Substitutions in a minibinder against ArsD

The target was the arsenical resistance operon transcriptional repressor ArsD, from Bacillota, possibly just one domain of it.

Target sequence: MENQTKTKIIVYGLKNDAPAQSGGCGCGPEGCGPQATMGEMYDEMVADLSGKMDNLEFEFIDVMENDLDDESEVVDLMKKEFPIPYVQINDKLRFYGGISSQAIYNDITKA

Starting binder: SKEENAIYIGKAIALNYVLRYRKEKGLSADEVKYDKKFKRIVRKKLYRFFRKRGLPDELAVEVFYYFFGERQ

The predicted pose of the binder on its target:
Amino acid sequence: MENQTKTKIIVYGLKNDAPAQSGGCGCGPEGCGPQATMGEMYDEMVADLSGKMDNLEFEFIDVMENDLDDESEVVDLMKKEFPIPYVQINDKLRFYGGISSQAIYNDITKA
Amino acid sequence: SKEENAIYIGKAIALNYVLRYRKEKGLSADEVKYDKKFKRIVRKKLYRFFRKRGLPDELAVEVFYYFFGERQ
């Protein structure tokens, strides 16, 4: 009956390719390596956050395979040459260059 | 425009490949321009990207030239 406020997390990247920047991967001793693809990093983020939080929605948008004509904020970051992947939380681009479960968790819970 | 946006998206895609490859191989921006095999891989990906969107090959050439200079 009650509507729930859901947090929508969208990652824009290349599903089958690793990110260029290792700095976005702040994994622990056995966390993601620099060879993990953006799709694999996304899957690990989903698994981690789903175990910590409720009311999350996740989506991965492969920029090679999808039409981004209506994504002006995403294209603006690309125009500025910010490296992919991009993490969008509730329609606002929050992170670039990597996918960090901890950074996303902190961003959601700090608000 | 659609063409302008596609150019930026193509550049973002190619940038990821170039920066990652340079880091993996320890190459400068100048050295990567001499790697014919890598350049061919990037060129093919750019052509595929623009053609899937019904956009002219000249845009793929433009993005390719941006990273590697004039090539055939």
């Amino acid at each position: 009956m009650e509507n729930q406020t859901k947090t929508k997390i969208i990652v824009y990247g290349l599903k089958n390719d690793a990110p260029a920047q290792s700095g976005g991967c702040g994994c622990g001793p056995e966390g993601c390596g620099p060879q993990a693809t953006m799709g694999e990093m996304y899957d690990e983020m989903v698994a981690d956050l789903s175990g910590k939080m409720d009311n999350l929605e996740f989506e991965f948008i492969d920029v090679m395979e999808n039409d981004l004509d209506d994504e002006s904020e995403v294209v603006d970051l690309m125009k500025k040459e910010f490296p992919i992947p991009y993490v969008q939380i509730n329609d606002k681009l929050r992170f670039y260059g990597g996918i960090s479960s901890q950074a996303i968790y902190n961003d959601i819970t700090k608000a | 425009s659609k063409e302008e946006n596609a150019i930026y998206i193509g550049k973002a895609i190619a940038l990821n490949y170039v920066l990652r490859y340079r880091k993996e191989k320890g190459l400068s921006a100048d050295e990567v321009k001499y790697d014919k095999k890598f350049k061919r891989i990037v060129r093919k990906k750019l052509y595929r990207f623009f053609r899937k969107r019904g956009l002219p090959d000249e845009l793929a050439v433009e993005v390719f030239y941006y990273f590697f200079g004039e090539r055939q």

All structures and binding effects here came from prediction, and none from measurement.

The first candidate changed the starting binder, our baseline, by p.Asn5Met + p.Leu15Asn + p.Tyr17Lys. In its first helix, Asn5 had touched target Val75, Leu15 target Glu81, and Tyr17 target Leu14 and Asp17, hydrogen bonding to the latter. The result was expected to be a much weaker binder. Met5 added target Leu68 and Asp70, but Asn15 hardly reached Glu81 and Lys17 held nothing steadily. Losing the tyrosine's ring and hydroxyl may have mattered.

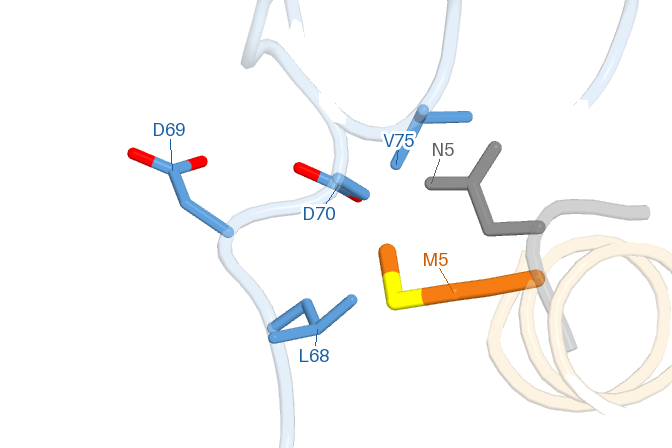
Binder p.Asn5Met beside target Leu68, Asp70 and Val75, with the old side chain gray, the new one orange and target residues blue. Dashes in these pictures mark polar contacts in a single prediction; a bond that most other predictions lack is treated as absent in the text.

Next came p.Ala12Leu + p.Asn16Met + p.Arg48Tyr. Ala12 had rested on target Met78, and Arg48, in the third helix, had formed a salt bridge with target Glu65. Asn16 had hydrogen bonded to the target backbone at Ala18 and Ala20 while touching Pro19 and Ile84. This was predicted to weaken binding greatly. No reliable pose emerged, so crowding at position 12 and the lost amide at 16 were only suspects.

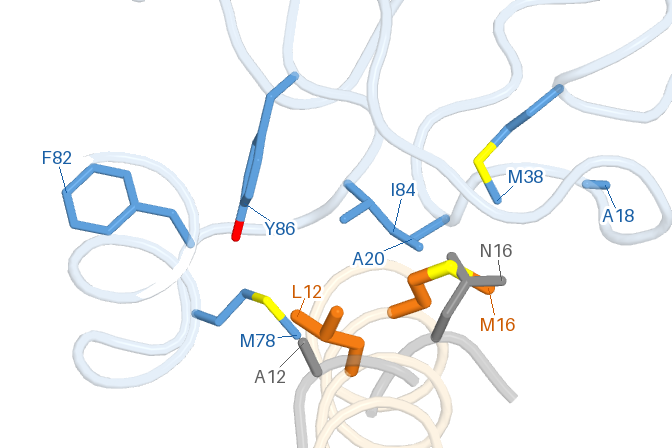
Binder p.Asn16Met and p.Ala12Leu near target Ala18, Ala20, Met78 and Ile84.

In p.Asn5Tyr + p.Phe49Val + p.Arg53Asn, the old residues had met target Val75, Met64, and the backbone of Met64 and Asn66, respectively. The set was predicted to be very harmful. Tyr5 gained a hydrogen bond to the target's Leu68 backbone and Val49 still touched Met64, but Asn53 lost steady contact. Asparagine was probably too short to replace arginine's hydrogen bonds.

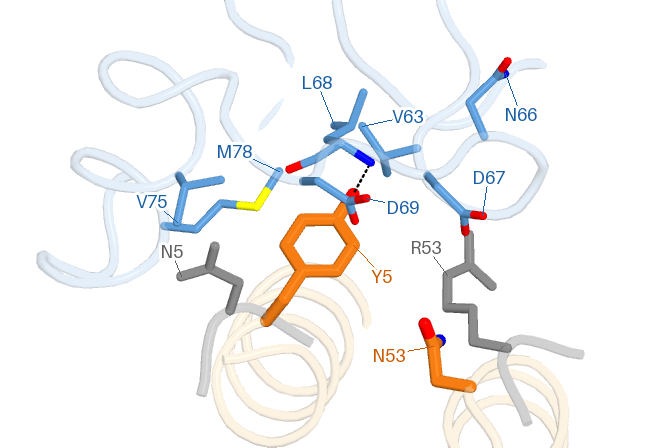
Binder p.Asn5Tyr and p.Arg53Asn near target Asn66, Leu68 and Val75.

With p.Leu15Tyr + p.Tyr17Val + p.Lys52Ala, the affected contacts were Leu15 on target Glu81, Tyr17 on target Leu14 and Asp17, and Lys52's salt bridge to target Glu65. A weaker binder was expected. Tyr15 and Ala52 found no steady partner, and Val17, whose side chain cannot hydrogen bond, only grazed Asp17. New contacts from binder Lys45 and Arg48 apparently did not compensate.

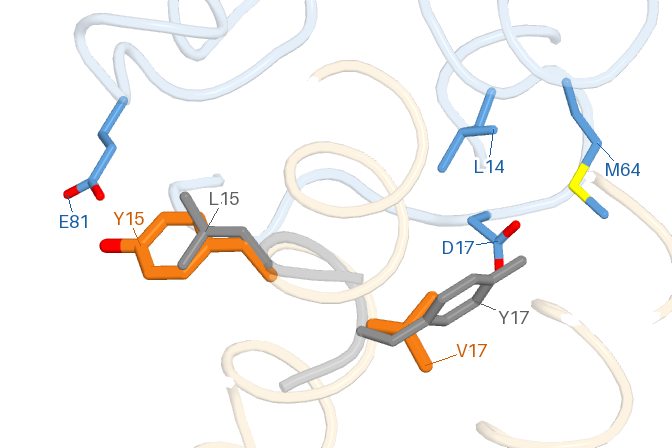
Binder p.Tyr17Val and p.Leu15Tyr near target Leu14, Asp17 and Glu81.

The candidate p.Ala12Trp + p.Asn16Ile + p.Phe49Met replaced the residues facing target Met78, the Ala18 to Ala20 loop, and Met64. Binding was predicted to weaken sharply. Again no pose could be trusted, and again position 12 had grown while position 16 had lost its polar side chain.

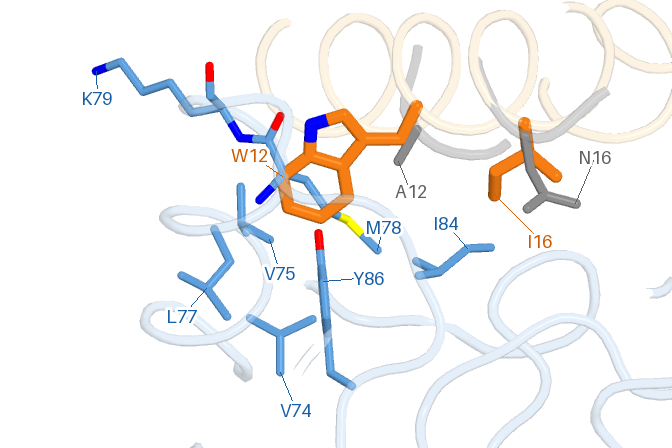
Binder p.Asn16Ile and p.Ala12Trp, laid onto the baseline pose, near target Met78 and Ile84.

Then came p.Tyr8Trp + p.Ile13Val + p.Leu15His. Tyr8 had lain against target Val75 and Lys79, Ile13 against target Leu14, Val63 and Met64, and Leu15 against target Glu81. This was expected to be a far weaker binder. Trp8 kept both partners, but Val13 lost Val63 and His15 scarcely met Glu81. Valine, one carbon smaller, may have underfilled a hydrophobic patch.

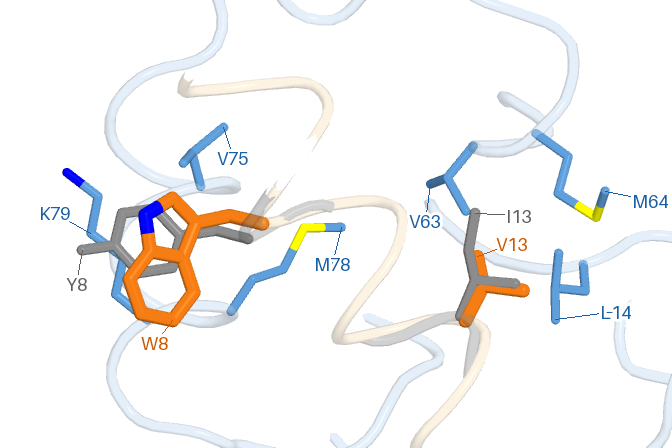
Binder p.Ile13Val and p.Tyr8Trp near target Leu14, Val63, Met64, Val75 and Lys79.

In p.Ile13Val + p.Arg20Lys + p.Phe49Pro, that same isoleucine changed along with Arg20, which had touched target Ala18 and Ala20, and Phe49, which had covered target Met64. The substitutions were predicted to be harmful. Val13 again lost target Val63, while Lys20 and Pro49 kept their partners. Proline lacks a backbone NH and may have strained the third helix.

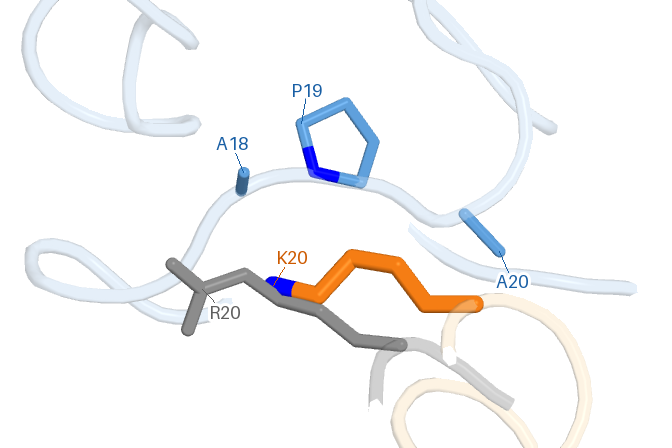
Binder p.Arg20Lys beside target Ala18, Pro19 and Ala20.

The next candidate was p.Asn5Glu + p.Tyr34Pro + p.Arg48Ser. Asn5 had touched target Val75 and Arg48 had paired with target Glu65, while Tyr34, in the second helix, had no steady partner. Overall the set was predicted to be harmless, and the baseline stayed. Glu5 sat near the like charge of target Asp69, and neither Pro34 nor Ser48 engaged the target. Arg48's salt bridge seemed dispensable, although a new hydrogen bond from binder Arg20 to target Gln35 may have offset its loss.

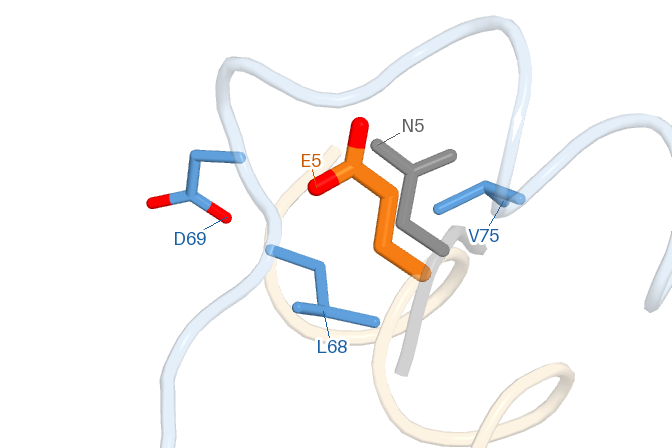
Binder p.Asn5Glu beside target Leu68, Asp69 and Val75.

For p.Leu19His + p.Lys23Phe + p.Lys52Leu, Leu19 had rested on target Ala20, Lys23 had brushed target Ala20 through Ser22, and Lys52 had paired with target Glu65. Predicted binding was about unchanged, so nothing was kept. All three new residues made only glancing contact, suggesting that this second salt bridge was also expendable.

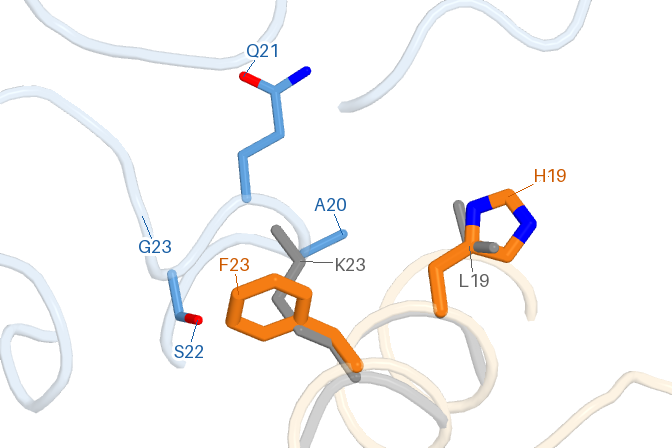
Binder p.Lys23Phe and p.Leu19His along the target loop from Ala20 to Gly23.

Then p.Ile13Trp + p.Asn16Ile + p.Arg20Met replaced the residue on target Leu14, Val63 and Met64, and two facing target Ala18 and Ala20. A far weaker binder was expected. There was no dependable pose to inspect, but a nonpolar side chain at 16 could not have supplied the hydrogen bonds to the target backbone.

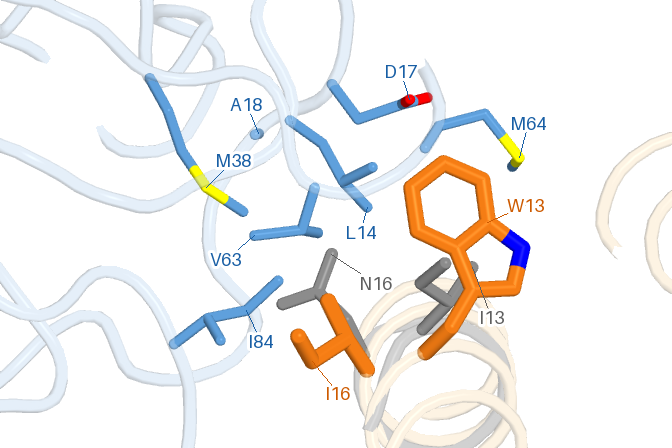
Binder p.Asn16Ile and p.Ile13Trp, laid onto the baseline pose, near target Leu14, Ala18, Val63 and Met64.

The candidate p.Asn5Met + p.Ile13Trp + p.Leu15His altered the contacts with target Val75, the patch around Met64, and Glu81. It was predicted to weaken binding severely. Met5 kept Val75 and His15 hydrogen bonded to Glu81's backbone, but the pose changed, putting Trp13 on target Ala20 and Ile84. Tryptophan was probably too large for isoleucine's place.

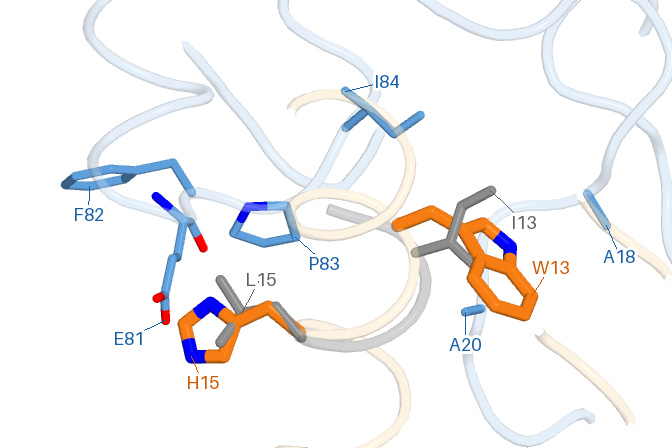
Binder p.Ile13Trp and p.Leu15His near target Ala20, Glu81 and Ile84, with the old binder laid onto the new pose.

In p.Lys2Ser + p.Leu19Pro + p.Arg20His, Lys2 had only skimmed target Asp69, Leu19 had touched target Ala20, and Arg20 target Ala18 and Ala20. The combination was predicted to be very harmful. Those contacts survived, and His20 even added hydrogen bonds to target Ala18, Pro19 and Gln35. The contacts did not explain the result, though proline may have disturbed the first helix.

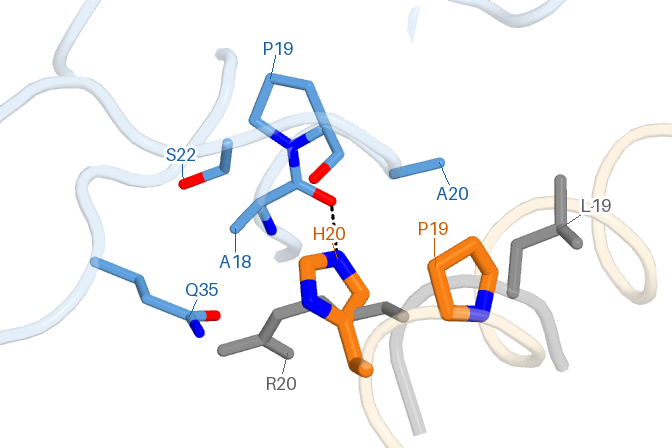
Binder p.Arg20His and p.Leu19Pro near target Ala18, Pro19, Ala20 and Gln35.

Next was p.Leu15Arg + p.Lys23Phe + p.Lys37Ala. Leu15 had leaned on target Glu81, Lys23 had brushed the target loop at Ala20, and Lys37 had no steady partner. These substitutions were predicted to strengthen binding, and all three entered the baseline. Arg15 kept the packing and added a salt bridge to Glu81, while Phe23 hardly touched the target and Ala37 made no steady contact. Arginine's long stem and positive tip offered the likeliest explanation, although it was never tested alone.

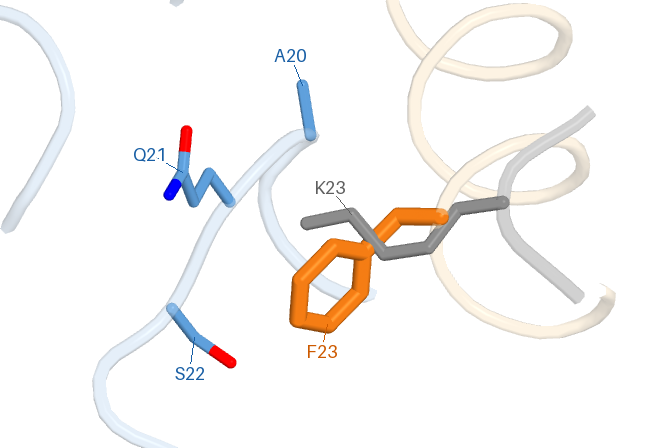
Binder p.Lys23Phe beside target Ala20, Gln21 and Ser22.

On that baseline came p.Asn16Tyr + p.Phe23Asp + p.Lys45Leu. Asn16 had held the target backbone at Ala18 and Ala20, Phe23 had grazed Ala20, and Lys45 had touched target Met64. This was expected to be a much weaker binder. Asp23 and Leu45 kept similar contacts. Tyr16 touched more of the target, including Met38, but lost the hydrogen bond to Ala20. Extra bulk seemed a poor replacement for a well-placed amide.

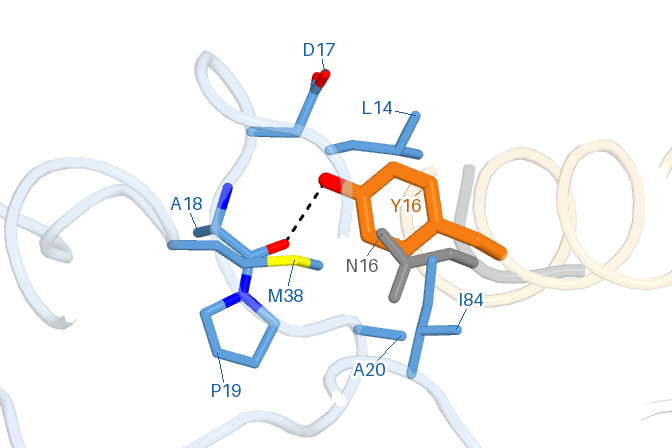
Binder p.Asn16Tyr among target Ala18, Ala20, Met38 and Ile84.

With p.Lys2Ser + p.Leu19Lys + p.Lys52Leu, Lys2 had skimmed target Asp69, Leu19 had touched target Ala20, and Lys52 had made a salt bridge and a backbone hydrogen bond with target Glu65. A stronger binder was expected, and this candidate became the baseline. Ser2 and Lys19 kept the old contacts, while Leu52 only brushed target Met64 and Glu65. Nothing in the contacts accounted for the gain.

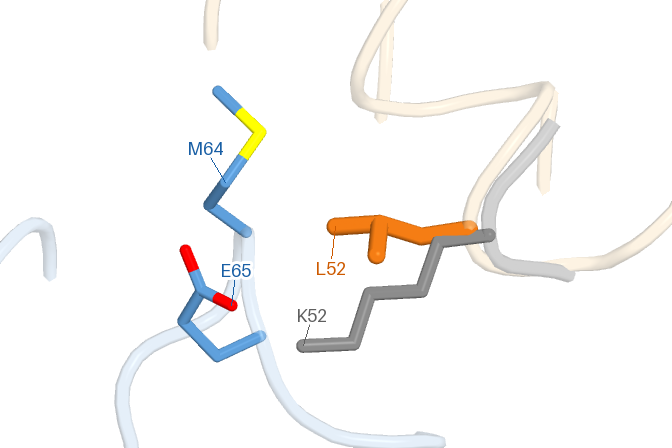
Binder p.Lys52Leu beside target Met64 and Glu65.

Then p.Lys19Pro + p.Phe49Tyr + p.Leu52Asp replaced residues touching target Ala20, covering Met64, and brushing Met64 and Glu65. Binding was predicted to weaken greatly. Pro19 and Tyr49 kept their partners, Asp52 had none, and binder Asn16 and Arg20 both lost contact with target Pro19. Proline may again have distorted the helix, and aspartate was probably unwelcome near Glu65.

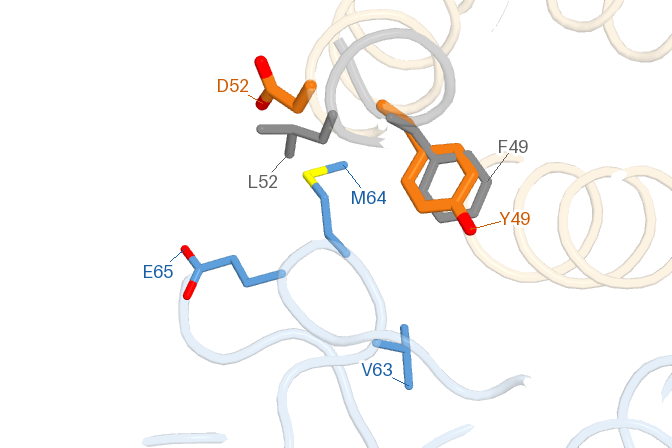
Binder p.Phe49Tyr and p.Leu52Asp near target Val63, Met64 and Glu65.

In p.Phe23Met + p.Glu24Asn + p.Phe49Ile, Phe23 had grazed target Ala20 and Ser22, Glu24 had grazed target Gln35, and Phe49 had covered target Met64. The set was predicted to be harmful. Met23 stayed marginal, Asn24 had no steady partner, and binder Arg20 lost its hydrogen bond to target Pro19. Ile49 still met Met64, but an aromatic ring may suit methionine's sulfur better.

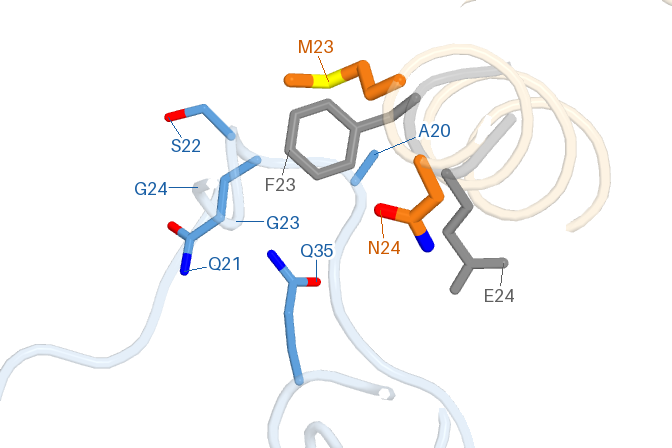
Binder p.Phe23Met and p.Glu24Asn near target Ala20, Ser22 and Gln35.

The candidate p.Ser2Arg + p.Asn5Ala + p.Ile9Thr changed Ser2 near target Asp69, Asn5 on target Val75, and Ile9 on target Leu68, Val75 and Met78. It was expected to be a weaker binder. Arg2 gained a salt bridge with target Asp67 and Ala5 added target Asp70, but Thr9 traded Leu68 and Val75 for target Val63. A smaller, polar residue probably suited this greasy surface less well.

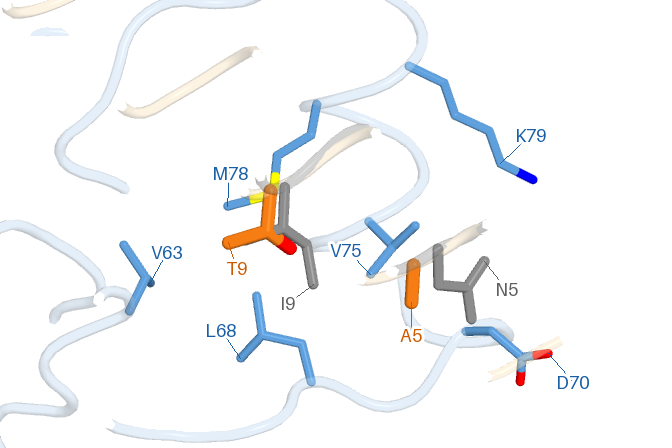
Binder p.Ile9Thr and p.Asn5Ala near target Val63, Leu68, Asp70, Val75 and Met78.

Then came p.Ile9Tyr + p.Arg20Leu + p.Arg48Tyr. Ile9 had lain on target Leu68, Val75 and Met78, Arg20 had hydrogen bonded to target Pro19, Ser22 and Gln35, and Arg48 had paired with target Glu65. This was predicted to weaken binding. Tyr9 added target Val63, and Tyr48 touched target Met64 and hydrogen bonded to Glu65. Leu20, however, lost all of arginine's hydrogen bonds, a plausible cost.

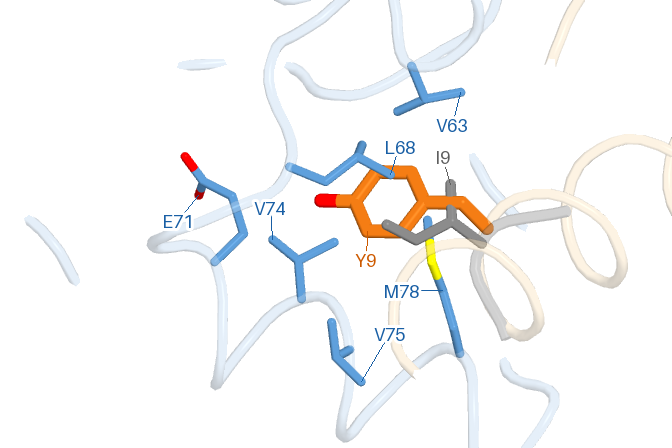
Binder p.Ile9Tyr among target Val63, Leu68, Val75 and Met78.

The best design overall carried p.Lys2Ser + p.Leu15Arg + p.Leu19Lys + p.Lys23Phe + p.Lys37Ala + p.Lys52Leu. It had a confidently modelled interface and was expected to be a stronger binder than the start.

Final binder: SSEENAIYIGKAIARNYVKRYRFEKGLSADEVKYDKAFKRIVRKKLYRFFRLRGLPDELAVEVFYYFFGERQ

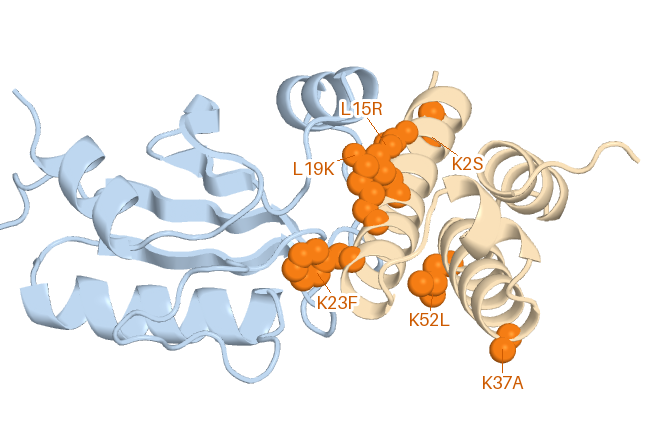
The whole final complex, with the target pale blue, the binder pale orange and side chains differing from the start as orange spheres.

Because substitutions came in threes, preferences at single positions remained inferences. On the target's hydrophobic surface, the predictions favored snug nonpolar side chains: binder Ile9 on Leu68, Val75 and Met78, a small Ala12 on Met78, Ile13 on Leu14, Val63 and Met64, and Phe49 on Met64. For the target's loop backbone, they favored hydrogen bonding groups of the right reach: binder Asn16 to Ala18 and Ala20, Arg20 to Pro19, and Arg53 to Val63, Met64 and Asn66. They also favored binder Tyr17 against target Asp17 and binder Arg15 against target Glu81, whereas either salt bridge to target Glu65 appeared optional.

The predictions argued against enlarging binder position 12, resizing 13, replacing Asn16, or putting proline into the contacting helices at 19 or 49. Added contacts repeatedly failed to rescue candidates that had disturbed these positions.